Biochemist: A histidine sits among the arginine-rich loops of this site on bacterial guanyl-specific ribonuclease Sa, facing a 66-residue minibinder.

The target is: MALTAASSVFLGANATARETAPSVTDQMATVSVAELPREAQRTLTLIAQGGPFPYAKDGITFGNYEKRLPKMPRGYYHEYTVPTPGARNRGARRIICGGNQRAVDPCYYTQDHYNSFERIRE

The starting binder is: QNYEDELYFYYQFQKKNRPKIRRAFRKARKAGKSKEETEYLVAEVIDKLEKQYDKKLAKWRKKNKQ

Modelled complex:
Amino acid sequence: MALTAASSVFLGANATARETAPSVTDQMATVSVAELPREAQRTLTLIAQGGPFPYAKDGITFGNYEKRLPKMPRGYYHEYTVPTPGARNRGARRIICGGNQRAVDPCYYTQDHYNSFERIRE
Amino acid sequence: QNYEDELYFYYQFQKKNRPKIRRAFRKARKAGKSKEETEYLVAEVIDKLEKQYDKKLAKWRKKNKQ
């Protein structure tokens, strides 16, 4: 796919017109919606319908200061809590989505509190 | 408005806490906890850290109210 070819535009490719800049997602693991925990699938549904959300911090801006996700304008990414079964609190699971407020593409899943991400694929 | 400063303040708190959260995951796995038990234990650590953040944010807002 075109994203696979984007890995050939490493730093040294700046001498020519860019075909595609490599994106963070070219090197990121993916997870299908079907492989996600049930709670994450439900969170995607809530995102698509615009809530209501169960946690006060759901929908806040994710700043991407560590640049682990593709670089986008400020305010592009929003984060959402994925409930952890049995926990009374927010836990470590999150979904980060960019673009339209109700779009579920692109979305990224972390189960380790922003330490690593997987791109969610349908 | 302090929205941009608050977002950066949140990031700094998350960055400071990341090693603590990684350590919590590692300790639970070393102790032989299941994935589910690990997630529950780490969730408690995260909850305590986020409550600390809420207190620090409230103080920061009082000092930086414009």

How do they meet?

Structural biologist: That histidine, H113, touches both binder helices. Helix 1 also runs past target Y65, and helix 2 follows the loop around A92. All structures and outcomes here are computed predictions, with nothing measured experimentally.

Biochemist: Does E44N leave binding unchanged?

Structural biologist: Yes, predicted binding is about the same. Either side chain hydrogen-bonds from helix 2 to target N89, so the charge seems dispensable. The start remains the running best.

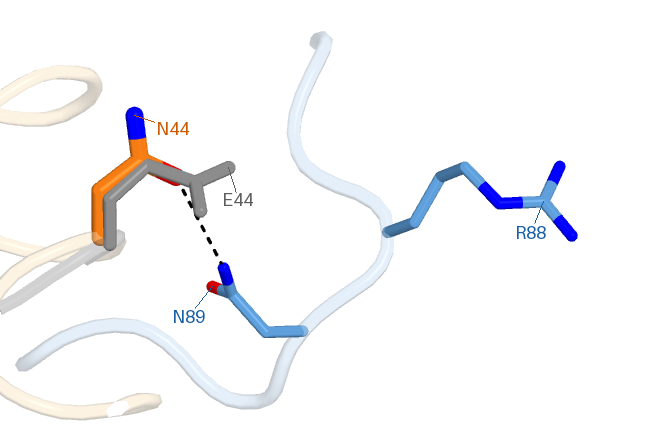
E44N beside target R88 and N89, with the old side chain gray, the new one orange and target residues blue. Each close-up shows one of several predicted models, with close polar atoms joined by dashes; the text follows the consensus of the predictions, so the two can differ.

Biochemist: Does F25L bind more tightly than the running best?

Structural biologist: No, less tightly in the predictions, so F25 stays. Its ring, on helix 1, rests against target A92 and D112. Leucine may cover that patch poorly, but this candidate cannot be placed reliably.

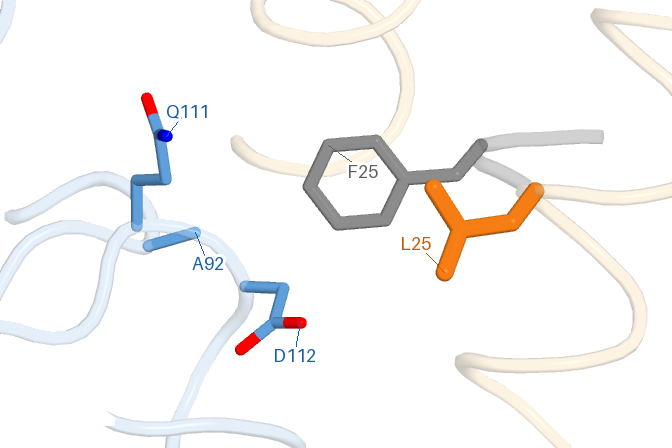
F25L with target A92, Q111 and D112.

Biochemist: My colleague thinks Q14E binds more poorly. Is that true?

Structural biologist: No, it is predicted to bind more strongly and becomes the running best. In helix 1, Q14 hydrogen-bonds to target H113 and lies against Y114, whereas glutamate only grazes Y65. The gain may arise elsewhere: binder R22 forms a salt bridge with target E66, and binder K15 and Y53 meet target Y65 and K57, respectively.

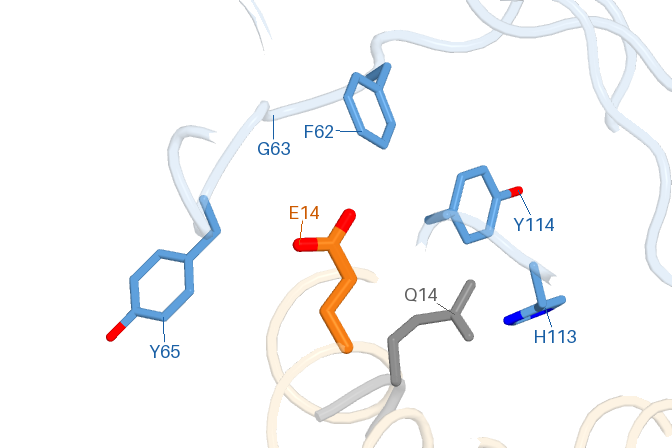
Q14E with target Y65, H113 and Y114.

Biochemist: Does adding R22M leave binding as it is?

Structural biologist: No, predicted binding goes up, and the mutation is kept. On helix 1, arginine pairs with target E66 and hydrogen-bonds to N115 and the Y114 backbone, but sits near positive R68. Methionine instead nestles against D112 and N115, plausibly relieving repulsion. Binder Y10 also gains a hydrogen bond to target Y114.

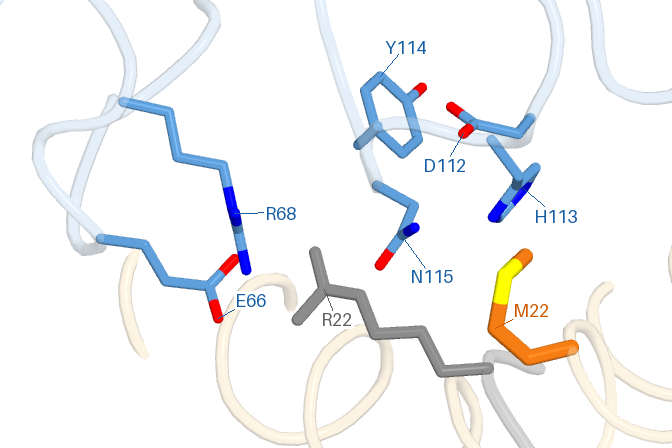
R22M with target E66, R68, D112 and N115.

Biochemist: Does Y3L/E50G bind more tightly than that?

Structural biologist: No, far less tightly by prediction, so it is dropped. Position 3, in helix 1, loses its hydrogen bond to target T61, and position 50, in helix 2, loses salt bridges to target R90 and R94. Those bridges are my suspect, and glycine can also loosen a helix, but neither mutation is isolated.

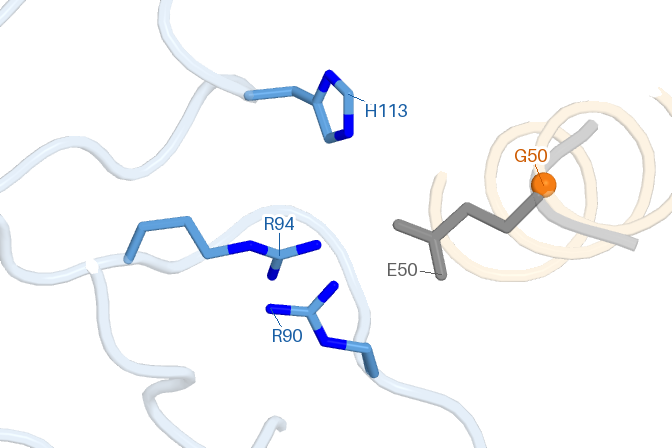
E50G with target R90, R94 and H113.

Biochemist: Is I46S/Y53W a poorer binder, as my colleague suspects?

Structural biologist: Yes, it is predicted to be far poorer and is discarded. In helix 2, I46 sits against target A92 and H113, while Y53 only brushes target K57. Small, polar serine may forfeit that packing, though the candidate has no dependable pose and tryptophan could contribute.

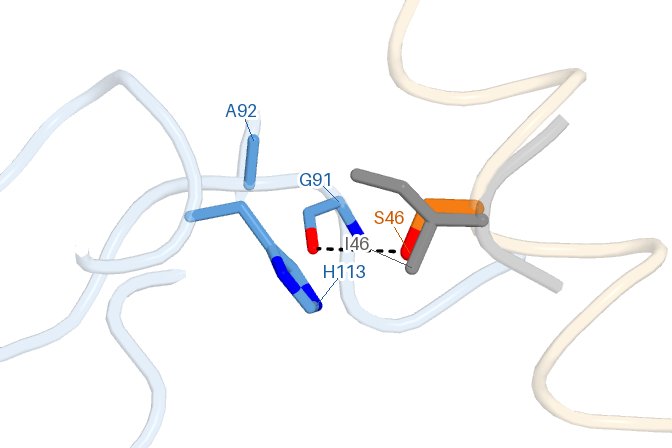
I46S with target G91, A92 and H113.

Biochemist: Is binding unchanged by Y11H?

Structural biologist: Yes, roughly, as modelled, so Y11 stays. This helix 1 tyrosine lies against target Y65 and E66, whereas histidine finds no lasting partner. Other contacts shift, perhaps compensating: binder Y10 reaches target Y65, and binder E50 hydrogen-bonds to target H113.

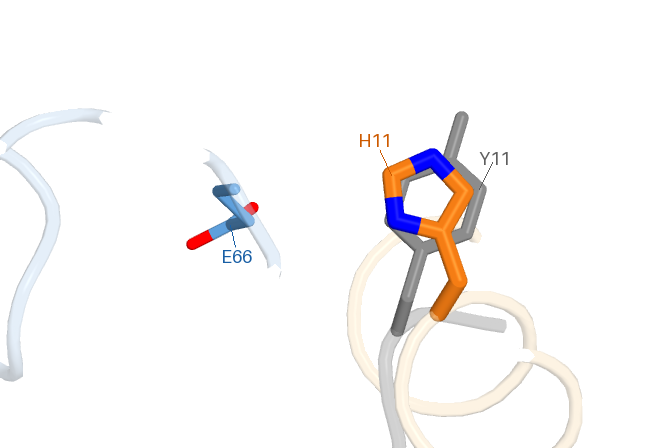
Y11H with target E66, the old binder laid onto the new pose.

Biochemist: Does I46F tighten binding?

Structural biologist: No, predicted binding is far weaker, and I46 stays. No trustworthy pose emerges, but the space by target A92 and H113 may suit a compact, branched side chain better than a ring. Being hydrophobic is apparently not enough.

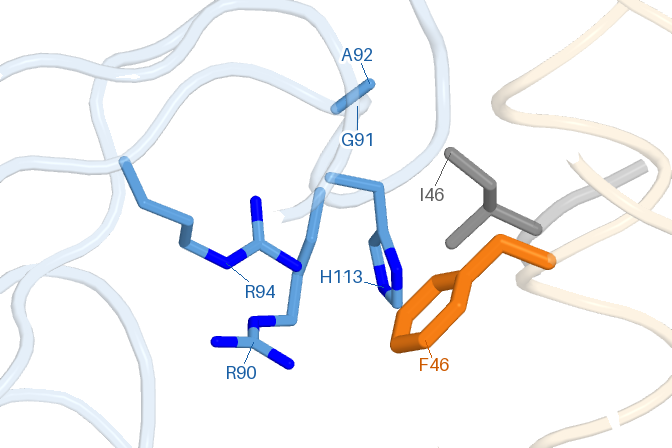
I46F with target G91, A92 and H113.

Biochemist: My colleague expects I46H to bind more poorly. Do you agree?

Structural biologist: Yes, the computed loss is large, so it is rejected. Again the binder cannot be placed with confidence. Together with phenylalanine and the serine-containing candidate, this suggests that target A92 and H113 favor both the shape and the nonpolar surface of isoleucine.

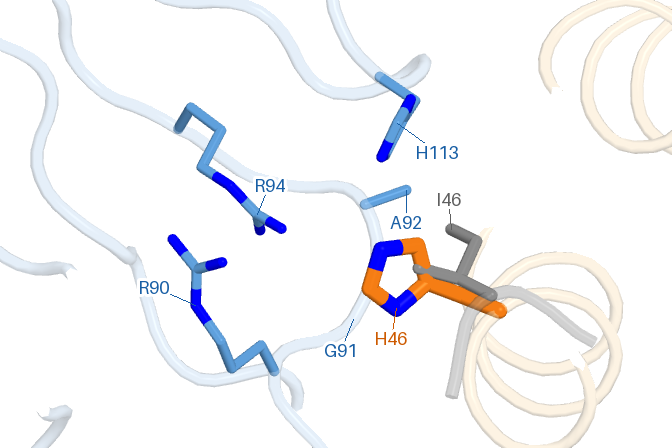
I46H with target G91, A92 and H113.

Biochemist: Does E39K/E50R leave binding unchanged?

Structural biologist: No, predicted binding falls sharply, and both helix 2 glutamates stay. E39 pairs with target R93, and E50 with target R90 and R94. Reversing their charges probably brings repulsion, although the new pose is uncertain and the blame cannot be divided.

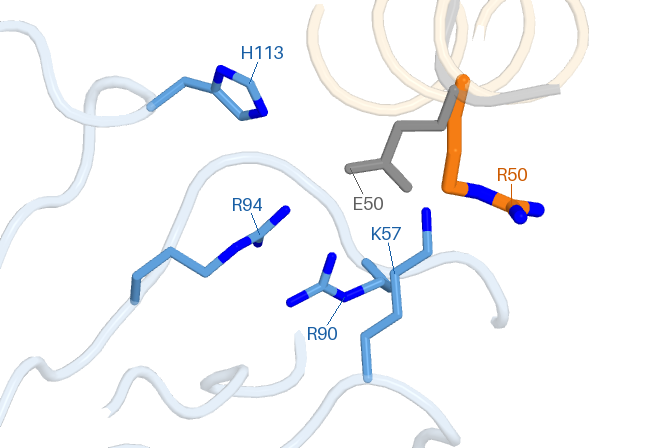
E50R with target K57, R90, R94 and H113, the variant laid onto the earlier design's pose.

Biochemist: Does M22L/V42I bind more tightly than the running best?

Structural biologist: No, it is modelled as binding far less tightly and is dropped. Leucine keeps methionine's contact with target N115 but loses D112, and binder Y10 loses its hydrogen bond to target Y114. Position 42, in helix 2, skims target A92 either way. These modest changes do not fully explain so large a loss.

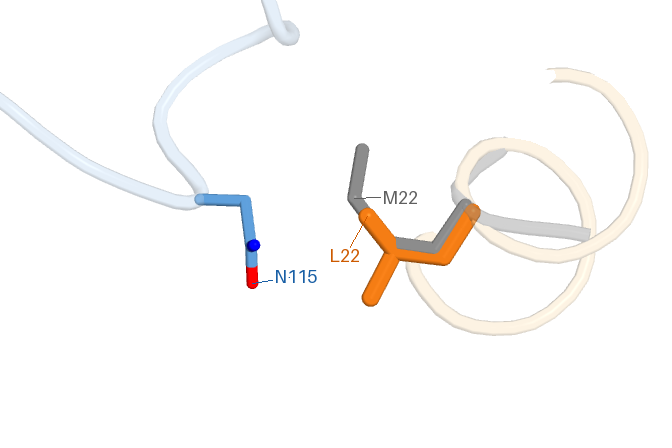
M22L with target N115, the old binder laid onto the new pose.

Biochemist: Is it true, as my colleague thinks, that Y10R/D47G binds more poorly?

Structural biologist: No, predicted binding is stronger, and both mutations join the running best. On helix 1, arginine preserves tyrosine's hydrogen bond to target Y114 and adds a salt bridge to E79. On helix 2, glycine gives up most of aspartate's contact with target N89. The charge pairing could help, but either mutation might supply the gain.

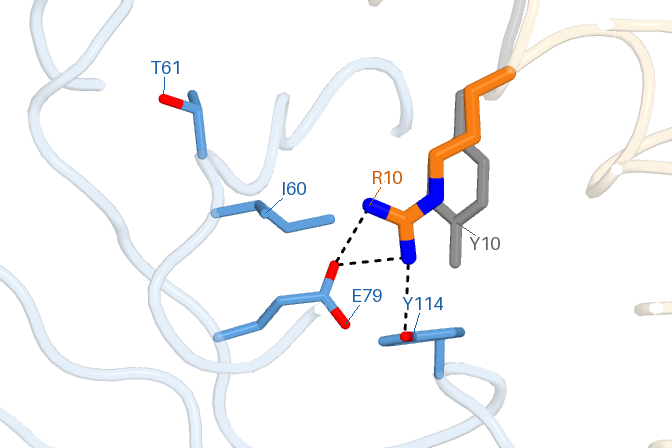
Y10R with target I60, T61, E79 and Y114.

Biochemist: Does binding stay the same with E39Q?

Structural biologist: Yes, about the same in the predictions, so E39 stays. Glutamine trades the salt bridge with target R93 for packing against it and a hydrogen bond to the Q111 backbone, while binder K35 loses its bond to Q111. A neutral polar group seems sufficient here.

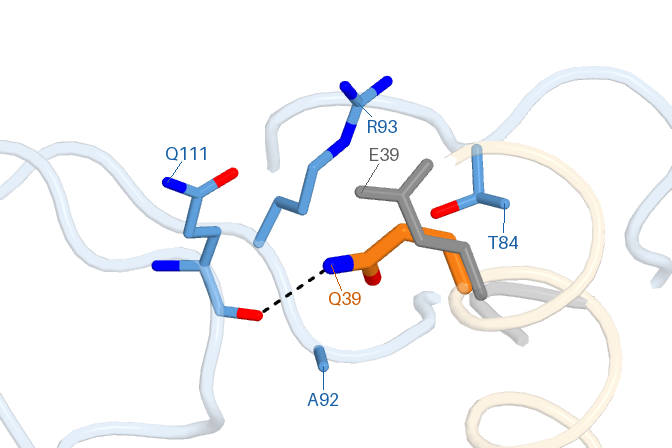
E39Q with target R93 and Q111.

Biochemist: Does R18K bind more tightly?

Structural biologist: No, about as tightly by prediction, and it is not adopted. Both helix 1 side chains pair with target E66, lie near R68 and touch N115. Lysine adds a hydrogen bond to N115, without evident benefit.

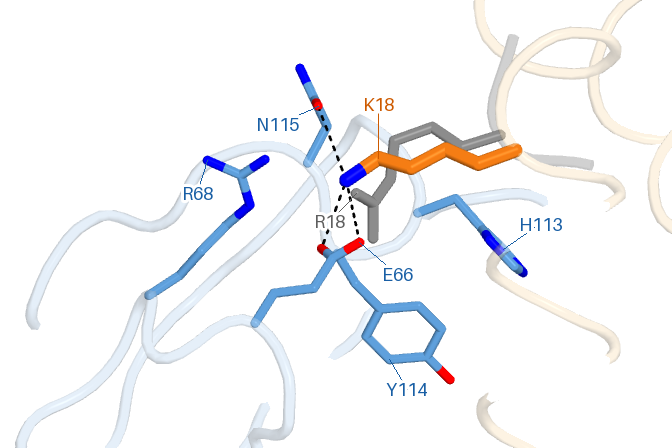
R18K with target E66, R68 and N115.

Biochemist: My colleague thinks R10Q/R18A weakens binding. What is your view?

Structural biologist: Predicted binding is comparable, and the running best stands. The salt bridges to target E79 and E66 both disappear, with glutamine only grazing I60 and E79. Binder E4 gains a bridge to target R74, and binder Y11 a hydrogen bond to target E66, possibly compensating. This cautions against crediting R10 alone for the earlier gain.

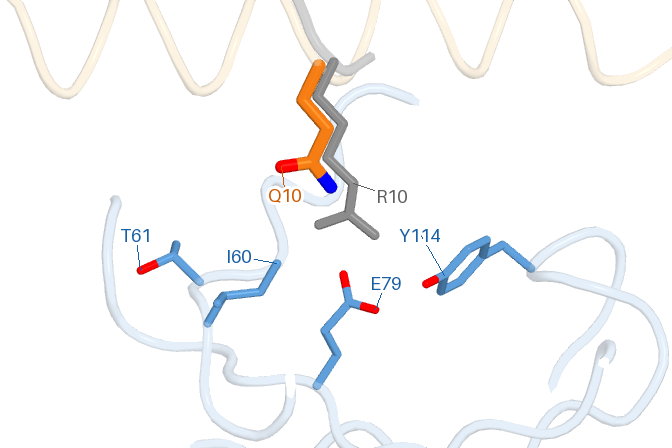
R10Q with target I60, E79 and Y114.

Biochemist: Does R10K leave binding unchanged?

Structural biologist: Yes, essentially, as computed, so R10 stays. Lysine keeps the salt bridge to target E79 without the hydrogen bond to Y114, suggesting that bond matters little here.

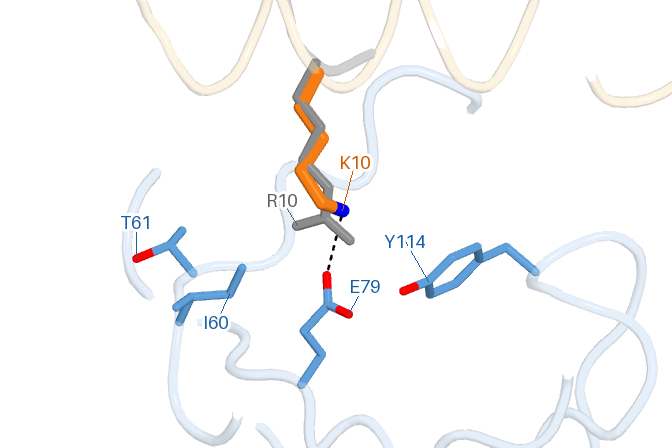
R10K with target E79 and Y114.

Biochemist: Is Y3E/E44F a tighter binder than the running best?

Structural biologist: No, its predicted binding is similar, and neither mutation is kept. Y3 only brushes target T61, R74 and G75, and glutamate makes no persistent contact. Position 44 hardly reaches target N89 with either side chain. Both positions look peripheral.

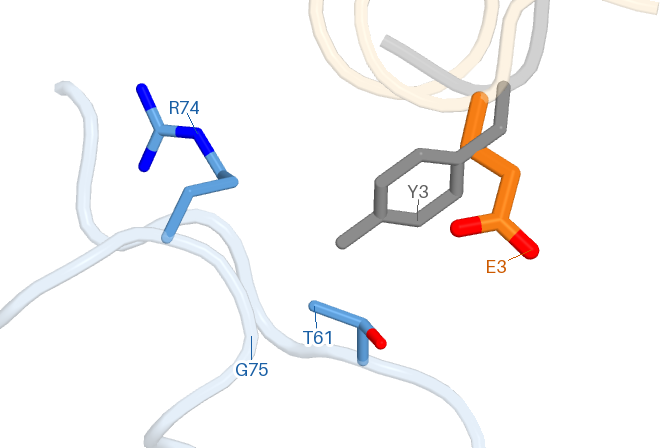
Y3E with target T61, R74 and G75.

Biochemist: Does Y40N bind more poorly, as my colleague believes?

Structural biologist: No, modelled binding is comparable, and Y40 stays. This helix 2 ring lies against target G86 and A87, whereas asparagine hydrogen-bonds to the backbone of P85 and A87. The loop seems to accept either arrangement.

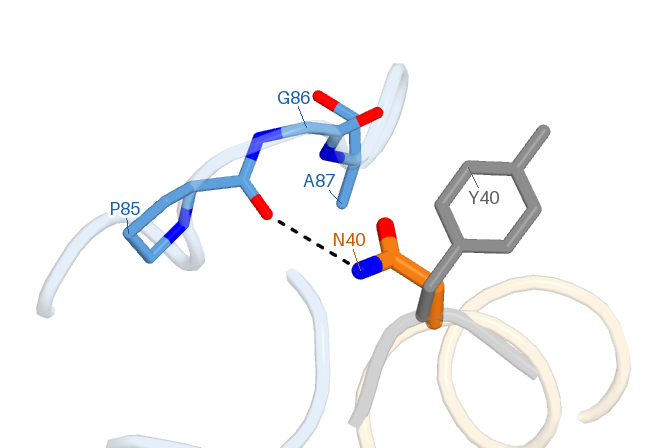
Y40N with target P85, G86 and A87.

Biochemist: Which design is best overall?

Structural biologist: Y10R/Q14E/R22M/D47G, which has a confidently modelled interface and is predicted to bind far better than the start.

Its sequence is: QNYEDELYFRYQFEKKNRPKIMRAFRKARKAGKSKEETEYLVAEVIGKLEKQYDKKLAKWRKKNKQ

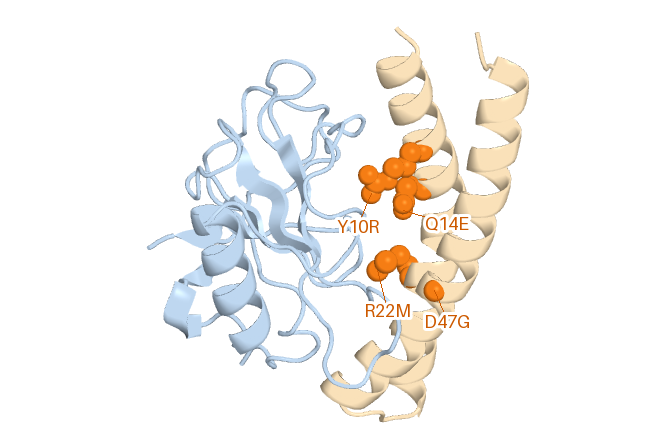
The whole final complex, with the target pale blue, the binder pale orange and side chains that differ from the start as orange spheres.

Biochemist: What does this target want from a binder?

Structural biologist: The predictions favor a well-fitted nonpolar center: isoleucine at binder position 46 against target G91, A92 and H113, and phenylalanine at 25 against target A92 and D112. Nearby, they prefer methionine to arginine at 22, and glutamate to glutamine at 14, the latter perhaps indirectly. They also favor keeping acidic E50 opposite target R90 and R94, and combining R10 with G47, though both lessons rest on paired mutations.

The surroundings look more forgiving. Binder positions 10 and 18 accept arginine or lysine, and even lose their charges together at little predicted cost. Position 39 accepts glutamine, 11 histidine, and 40 and 44 asparagine. The predictions argue against rings at 46 and leucine at 25 and, from paired mutations only, against I46S/Y53W, M22L/V42I, Y3L/E50G and positive charges at 39 and 50 facing the target's arginines.